# Swapping side chains on a minibinder for a DUF1440 protein

The target is a DUF1440 domain-containing protein from Thermomicrobia.

Target sequence: MNPIVRGALAGTAATGFMSIAMAAGRATGLLGKPPPKHITERVEEEAGVRHKLSEPAFLSSWLLAHVGYGAGAGALFGLGRRLLPSSDITAGLLYGGLVWSVSYLGLMPGLKLYPWPDEDQPSRQGVMIAAHAVYGVALALIDRRLGGEEPRARMR

Starting minibinder: DLRAILKIIITSFIIVHKVEAEPAKNYDPNGPDGDPNPDGVKTIEDAEKVTEDLEAVIAALEAALAAL

Co-folded model of the target and the binder:
């Protein structure tokens, strides 16, 4: 299987596990408004389409964007897997942390789609960091399972 | 293995929709401190419609999951 396709499929499934962790955070009051929901709403408002969406349609749109982002990050994981530690758990935690860092310490605040982490509620960012750890570990394990009969090439 | 990925995603969507449906059942246009409710539904008629629509989506997702 193509490493990009393998990683994208693993990232899609891993986003499902991440979303369950985030839903638990929302149900317990620790997360509040999920950051992907806020980000997607900002994008749709800037594009002038938010007012055209019912609440169920908006919910579907932000969940699909969230899955798409996770699939994309997963594709990059599959492509760059050899550059990460050999342990799936270690690689997953490192990559999950990297995705969180790039997203919330750069991309989203830089595009003015989300506040910087020190301007956000600590409990929400705590849940998001934990959810990205869940994503990264699930991604690495599922990616290995999808390529599990192939030996990984050693770095030369 | 596509089947397993679809099960995970559909399950996650069901869970998220159920969590979102609870606020719609508890209409509160001003929030606990009298502030506008930025995530809330503004009228009781709209709250009932959102709840009905979300429950219909949940039922459709549950049927799709059962078919896998």
């Amino acid at each position: 299987m193509n490493p990009i396709v393998r990683g994208a499929l693993a990232g899609t499934a891993a986003t499902g596990f991440m979303s369950i962790a985030m839903a638990a955070g929302r149900a317990t009051g620790l997360l509040g408004k999920p950051p992907p929901k806020h980000i997607t709403e900002r994008v749709e408002e800037e594009a002038g389409v938010r007012h055209k969406l019912s609440e169920p349609a908006f919910l579907s749109s932000w969940l699909l964007a969230h899955v798409g982002y996770g699939a994309g990050a997963g594709a990059l994981f599959g492509l760059g897997r050899r550059l990460l530690p050999s342990s799936d758990i270690t690689a997953g935690l490192l990559y999950g942390g990297l995705v969180w860092s790039v997203s919330y310490l750069g991309l989203m605040p830089g595009l003015k789609l989300y506040p910087w982490p020190d301007e956000d509620q600590p409990s929400r960012q705590g849940v998001m960091i934990a959810a990205h750890a869940v994503y990264g570990v699930a991604l690495a394990l599922i990616d290995r399972r999808l390529g599990g009969e192939e030996p990984r090439a050693r770095m030369r | 293995d596509l089947r397993a990925i679809l099960k995970i995603i559909i399950t996650s969507f069901i869970i998220v929709h159920k969590v979102e449906a609870e606020p719609a059942k508890n209409y509160d246009p001003n929030g606990p401190d009298g502030d506008p409710n930025p995530d809330g539904v503004k009228t009781i008629e709209d709250a009932e419609k959102v709840t009905e629509d979300l429950e219909a989506v949940i039922a459709a997702l549950e049927a799709a999951l059962a078919a896998l």

Every structure and binding effect here is a computed prediction, not a laboratory measurement.

## I8S + D53Q

Q: Binder I8, in helix 1, rests on target A13, G16 and F17, while binder D53, in helix 2, touches target P56. Is I8S + D53Q beneficial, detrimental or neutral?

A: Detrimental, the prediction says, and no reliable pose emerges. Serine may be too small and polar for that greasy patch, though D53Q could also contribute.

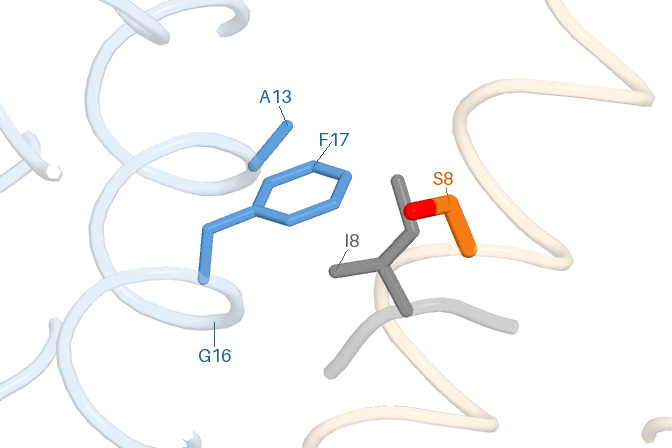
I8S beside target A13, G16 and F17, with the old side chain gray, the new one orange and target residues blue. These views use one predicted model apiece and draw its polar contacts as dashes; the text goes by what most predictions agree on, which may be fewer bonds.

## D1L + S12Y

Q: The binder's D1 grazes target L146, and its S12 sits against target G16 and I20. Is binding preserved, improved or reduced following D1L + S12Y?

A: Predicted binding is reduced, with the binder's placement uncertain. Facing a glycine brings a side chain close to the target's backbone, probably leaving no room for tyrosine.

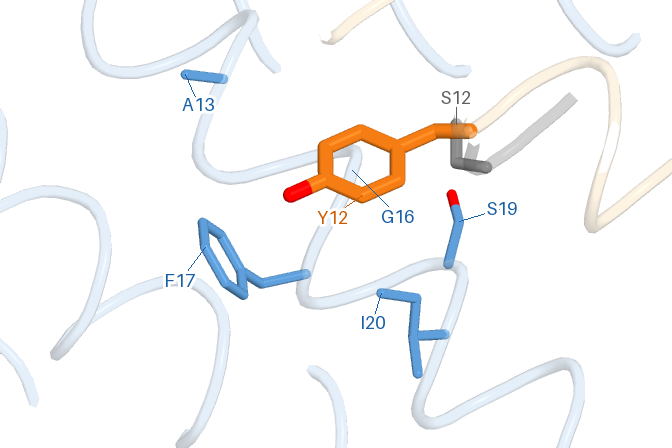
S12Y with target G16, I20 and neighbors.

## E20Y + D39N

Q: Binder E20 forms salt bridges with target R26 and K37 and touches L59. The binder's loop residue D39 has no lasting contact. How does E20Y + D39N look?

A: Poor: modelled binding deteriorates, and no convincing complex forms. Both swaps remove a negative charge, and losing E20's salt bridges is a plausible cause.

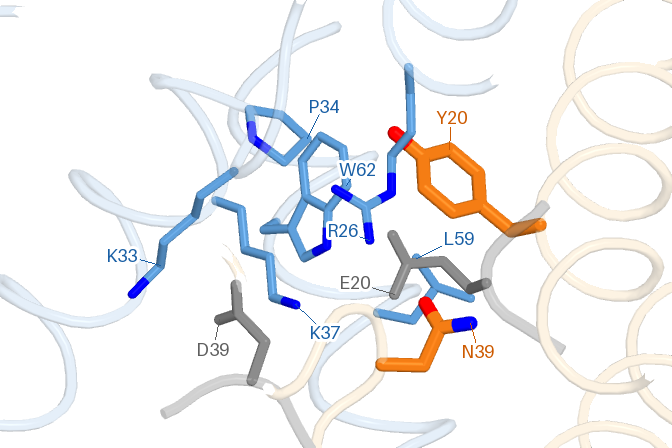
E20Y + D39N near target R26, K37 and L59.

## H17V + V19W

Q: In helix 1, H17 leans on target L59, and V19 on target R26 and A27. Verdict on H17V + V19W?

A: Detrimental in the prediction, with no dependable pose. Tryptophan may crowd the target, or valine may fall short of L59.

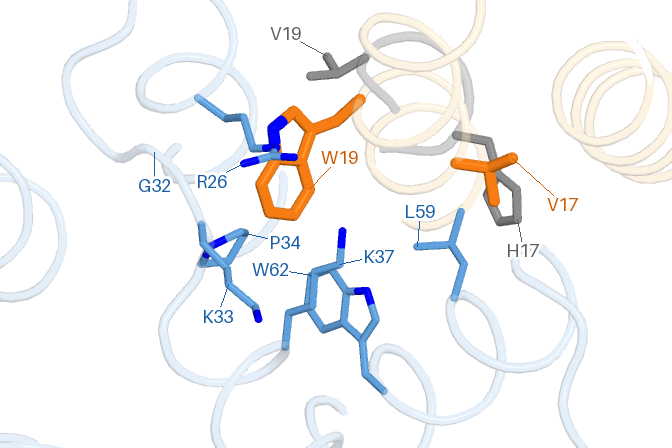
H17V + V19W laid onto the earlier design's pose, near target R26 and L59.

## I8L + D39L

Q: Binder I8 covers target A13, G16 and F17, while binder D39 has no regular partner. Is I8L + D39L better, worse or a tie?

A: Worse, as computed, and the docking is uncertain. Leucine is just as greasy as isoleucine, so shape may matter at position 8, unless the loop swap is responsible.

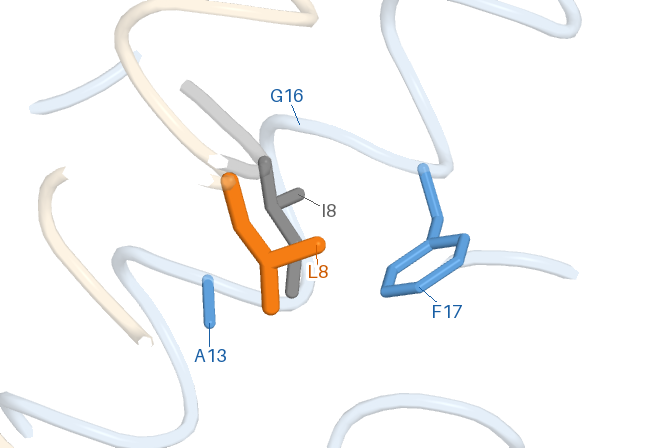
I8L beside target A13, G16 and F17.

## I9T + P23K

Q: Binder I9 touches target T12, while P23, also in helix 1, makes no sustained contact. Would I9T + P23K improve on the parent sequence?

A: Yes, a large predicted improvement, and this candidate becomes the parent sequence. T9 only brushes target T12 and V67. K23 lies against target R26 and hydrogen bonds to its backbone, despite their like charges. Binder D35 now touches target G32, and binder D39 takes over from E20 in pairing with target K37, while contacts with target W62 and E55 fade. The new hydrogen bond and removing a proline from the helix may both help, though neither swap is tested alone.

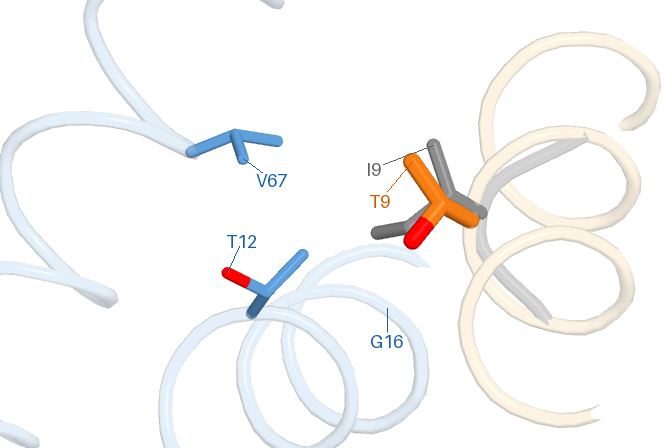
I9T with target T12, G16 and V67.

## S12L + E20Q

Q: Binder S12 nestles against target G16 and I20, and binder E20 pairs with target R26 and touches L59. Which label fits S12L + E20Q: beneficial, detrimental or neutral?

A: Strongly detrimental, by prediction, with no trustworthy pose. Leucine probably overfills a tight spot, and neutral glutamine cannot keep the salt bridge.

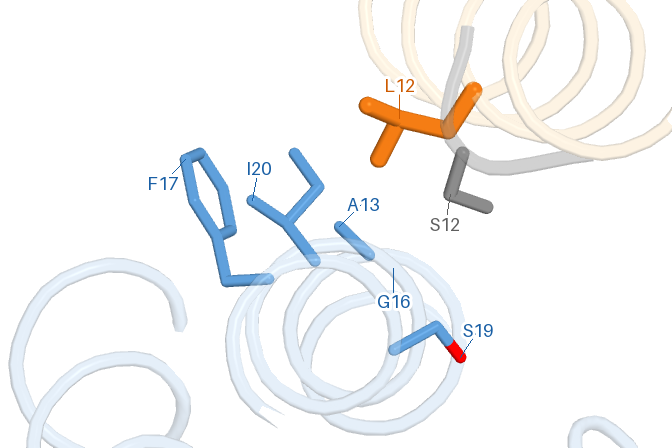
S12L with target G16, I20 and neighbors.

## D1L + S12D

Q: Binder D1 skims target L146, and binder S12 faces target G16 and I20. Does D1L + S12D preserve, improve or reduce binding?

A: Expected binding is greatly reduced, and the binder finds no clear position. Aspartate would bury a charge against a nonpolar surface. Like tyrosine and leucine, it is also bigger than serine, suggesting a size limit.

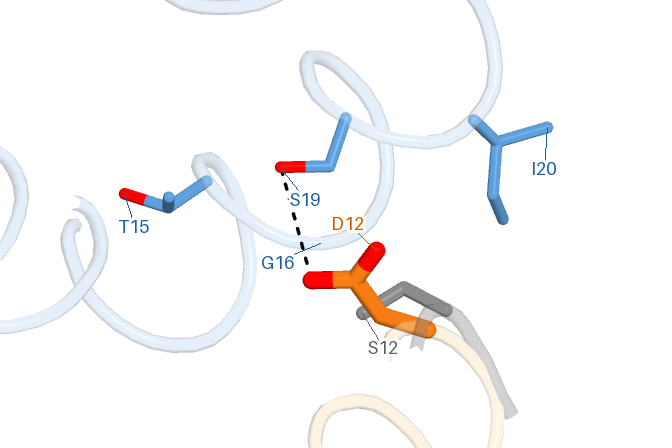
S12D among target T15, G16, S19 and I20.

## I15L + K23M

Q: Binder I15 touches target I20, and binder K23 hydrogen bonds to the backbone of target R26. How does I15L + K23M look for binding?

A: Very poor: predicted binding drops sharply. L15 reaches target I20 and A23, and M23 still lies on R26, but methionine cannot donate the hydrogen bond. That loss may matter, as may binder D39 approaching the like-charged target E41.

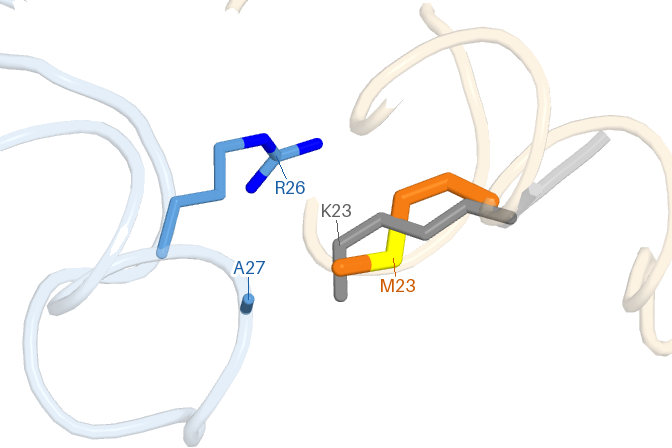
K23M beside target R26 and A27.

## H17L + D35E

Q: Binder H17 rests on target L59. In the binder's loop, D35 forms a salt bridge with target R26 and touches G32. Verdict on H17L + D35E?

A: Detrimental, according to the prediction. L17 contacts target L59 and L63, and E35 keeps the salt bridge but leaves G32. Binder E20 also slips off L59. With gains and losses mixed, the contacts offer no clear explanation.

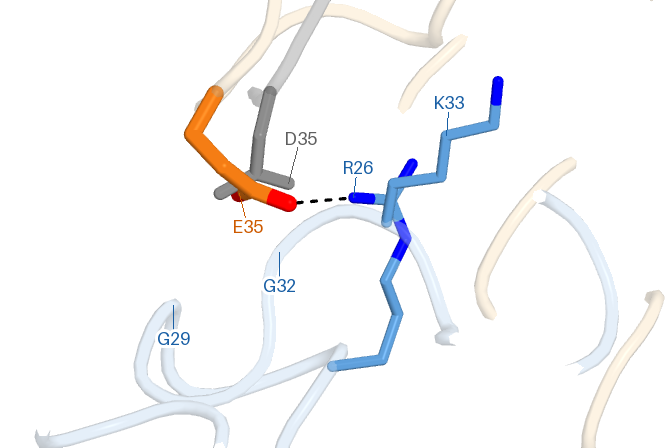
D35E with target R26, G29, G32 and K33.

## P36G + E52A

Q: Neither P36 in the binder's loop nor E52 in helix 2 holds on to the target. Better, worse or tie for P36G + E52A?

A: Better, as modelled, so both swaps join the parent sequence. G36 grazes target R26, and A52 stays off the interface. Binder D35 trades its salt bridge for a hydrogen bond from its own backbone to R26, and also bonds to the backbone of target K33. Glycine's flexibility may let the loop settle, though E52A could contribute.

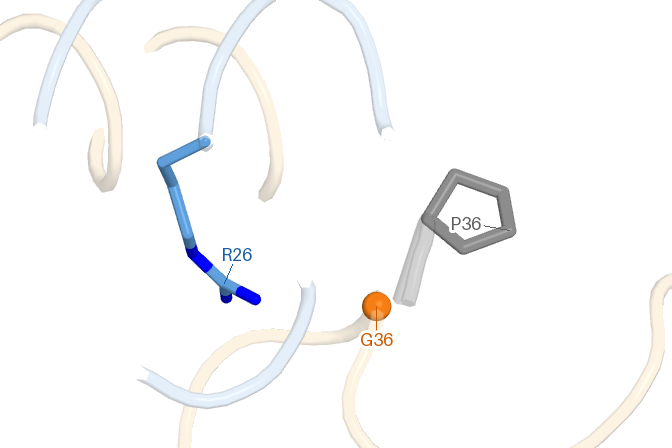
P36G beside target R26.

## F13I + N37Q

Q: Binder F13 spreads across target L63, L64 and V67, while binder N37 just brushes target R26. Would F13I + N37Q advance the design?

A: No, a predicted setback. Q37 gains a hydrogen bond to R26 through its backbone, but I13 only skims L63. Isoleucine probably lacks the ring's reach across this hydrophobic patch.

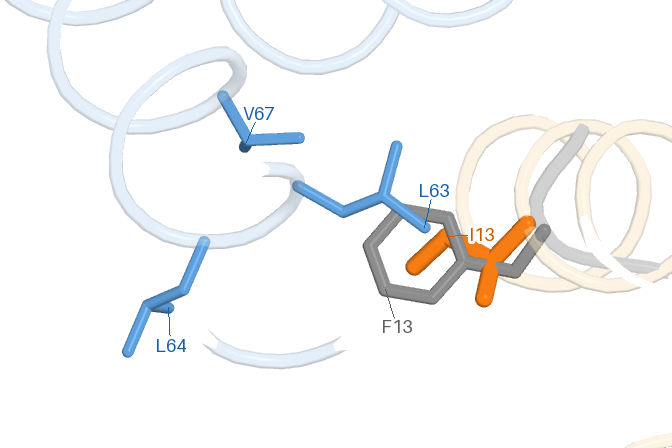
F13I facing target L63, L64 and V67.

## V16Q + D39F

Q: Binder V16 touches target L63, and binder D39 forms a salt bridge with target K37 while lying against E55. Is V16Q + D39F beneficial, detrimental or neutral?

A: Highly detrimental in the computation. Q16 keeps L63 and hydrogen bonds to the backbone of target S19. But F39 has no lasting contact, and binder D35 loses its hydrogen bonds to target R26 and K33. A loosened loop may outweigh the new bond.

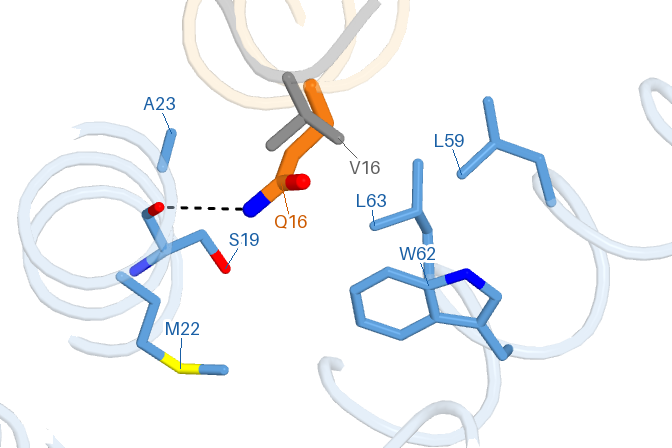
V16Q with target S19, L63 and neighbors.

## F13E + I15A

Q: Binder F13 covers target L63, L64 and V67, and binder I15 meets target I20. Is binding preserved, improved or reduced after F13E + I15A?

A: Sharply reduced, the model predicts. E13 only glances off L63, and A15 hardly reaches target I20 and A23. Both swaps give up hydrophobic contact, which likely explains the drop.

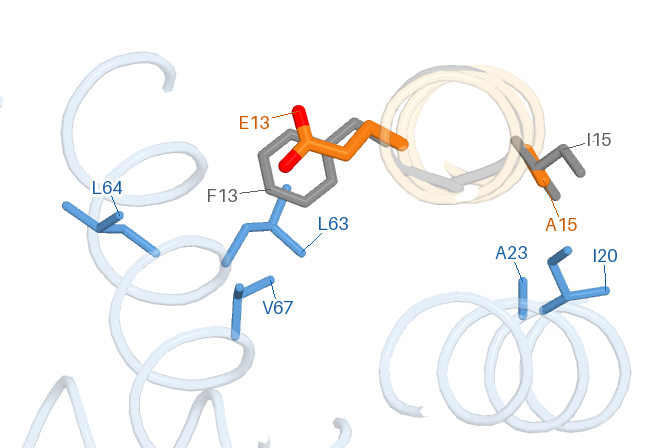
F13E + I15A with target I20, A23, L63, L64 and V67.

## F13L + K23R

Q: Binder F13 sits on target L63, L64 and V67, and binder K23 bonds to the backbone of target R26. How does F13L + K23R look?

A: Very poor: expected binding falls steeply, with no credible pose. Both swaps look conservative, but leucine lacks the broad ring, and arginine's larger tip may not fit where lysine's does.

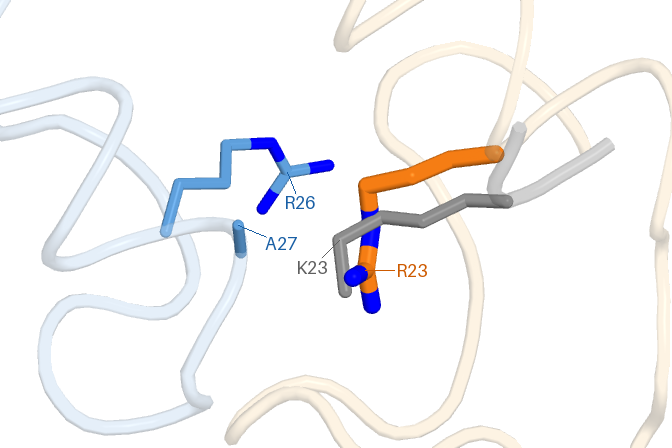
K23R beside target R26 and A27.

## G36D + I44P

Q: The binder's G36 lightly touches target R26, and its I44, in helix 2, has no steady contact. Verdict on G36D + I44P?

A: Beneficial in the prediction, and both swaps enter the parent sequence. D36 hydrogen bonds to R26 through its backbone, while P44 stays off the target and binder D35 loses some packing. A negative charge may suit the arginine's surroundings, and proline may stiffen the start of helix 2, but their effects cannot be separated.

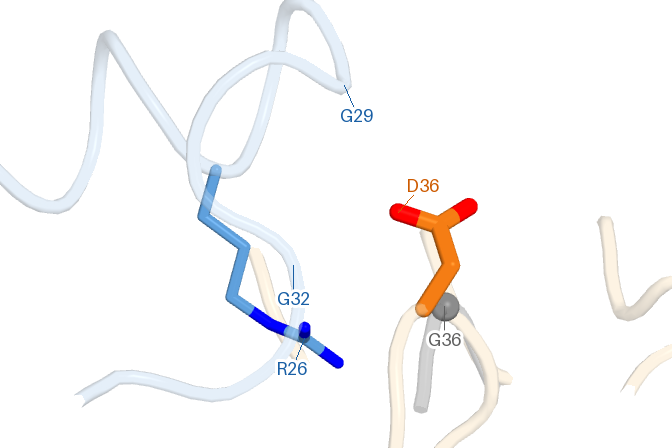
G36D near target R26, G29 and G32.

## H17R + D36I

Q: Binder H17 touches target L59, and the backbone of binder D36 bonds to target R26. Is H17R + D36I better, worse or a tie?

A: Far worse, as predicted. R17 bonds to the backbone of L59 and reaches target L63, and I36 keeps the bond to R26. However, binder F13 loses target L64, and binder D35 loses its bond to R26. The new side chains may be nudging established contacts out of place.

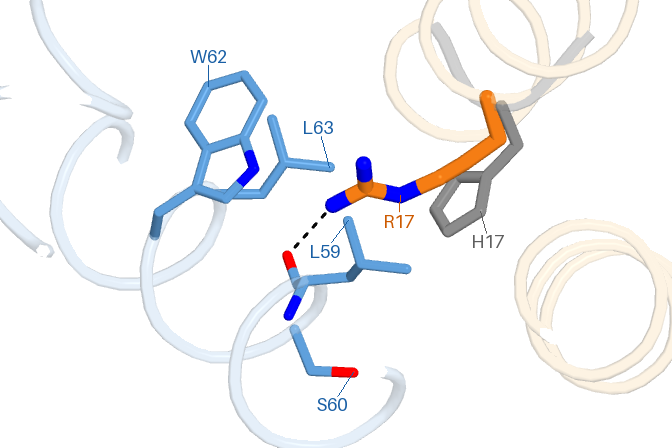
H17R with target L59, S60, W62 and L63.

## What this target wants

The best design comes from the G36D + I44P candidate and differs from the start by I9T + P23K + P36D + I44P + E52A. It is predicted to bind far better, with a confidently modelled interface.

Final sequence: DLRAILKITITSFIIVHKVEAEKAKNYDPNGPDGDDNPDGVKTPEDAEKVTADLEAVIAALEAALAAL

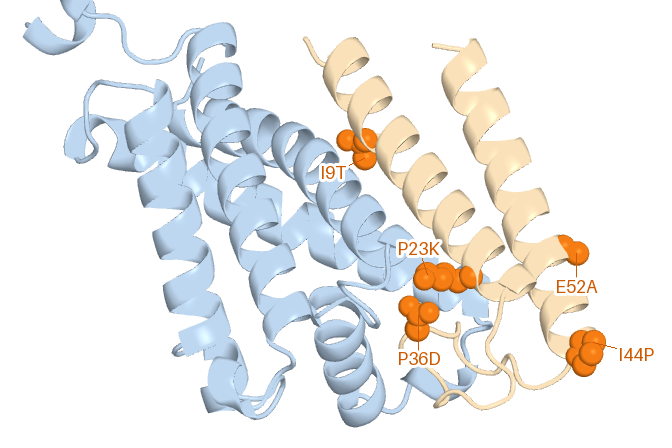
The final complex, with the target pale blue, the binder pale orange and side chains that differ from the start as orange spheres.

Since swaps come in pairs, each position's preference is an inference. The predictions favor a largely hydrophobic face on binder helix 1: I5 and I8 around target A13, I15 on target I20, V16 on target L63 and V19 on target A27. Binder position 12 seems to need a small side chain opposite target G16, and position 13 an aromatic ring across target L63, L64 and V67. Histidine at binder position 17, on target L59, fares better than every replacement tried.

Target R26 is the polar hub. The predictions favor binder E20 for a salt bridge to it, K23 for a hydrogen bond to its backbone, and an acidic loop. In that loop, D35 and D36 reach R26 through their backbones, D35 also engages target K33 and R124, and D39 pairs with target K37.

The predictions argue against enlarging binder S12, replacing F13's ring, neutralizing E20 or D39, and assuming that a conservative swap or an extra contact will help.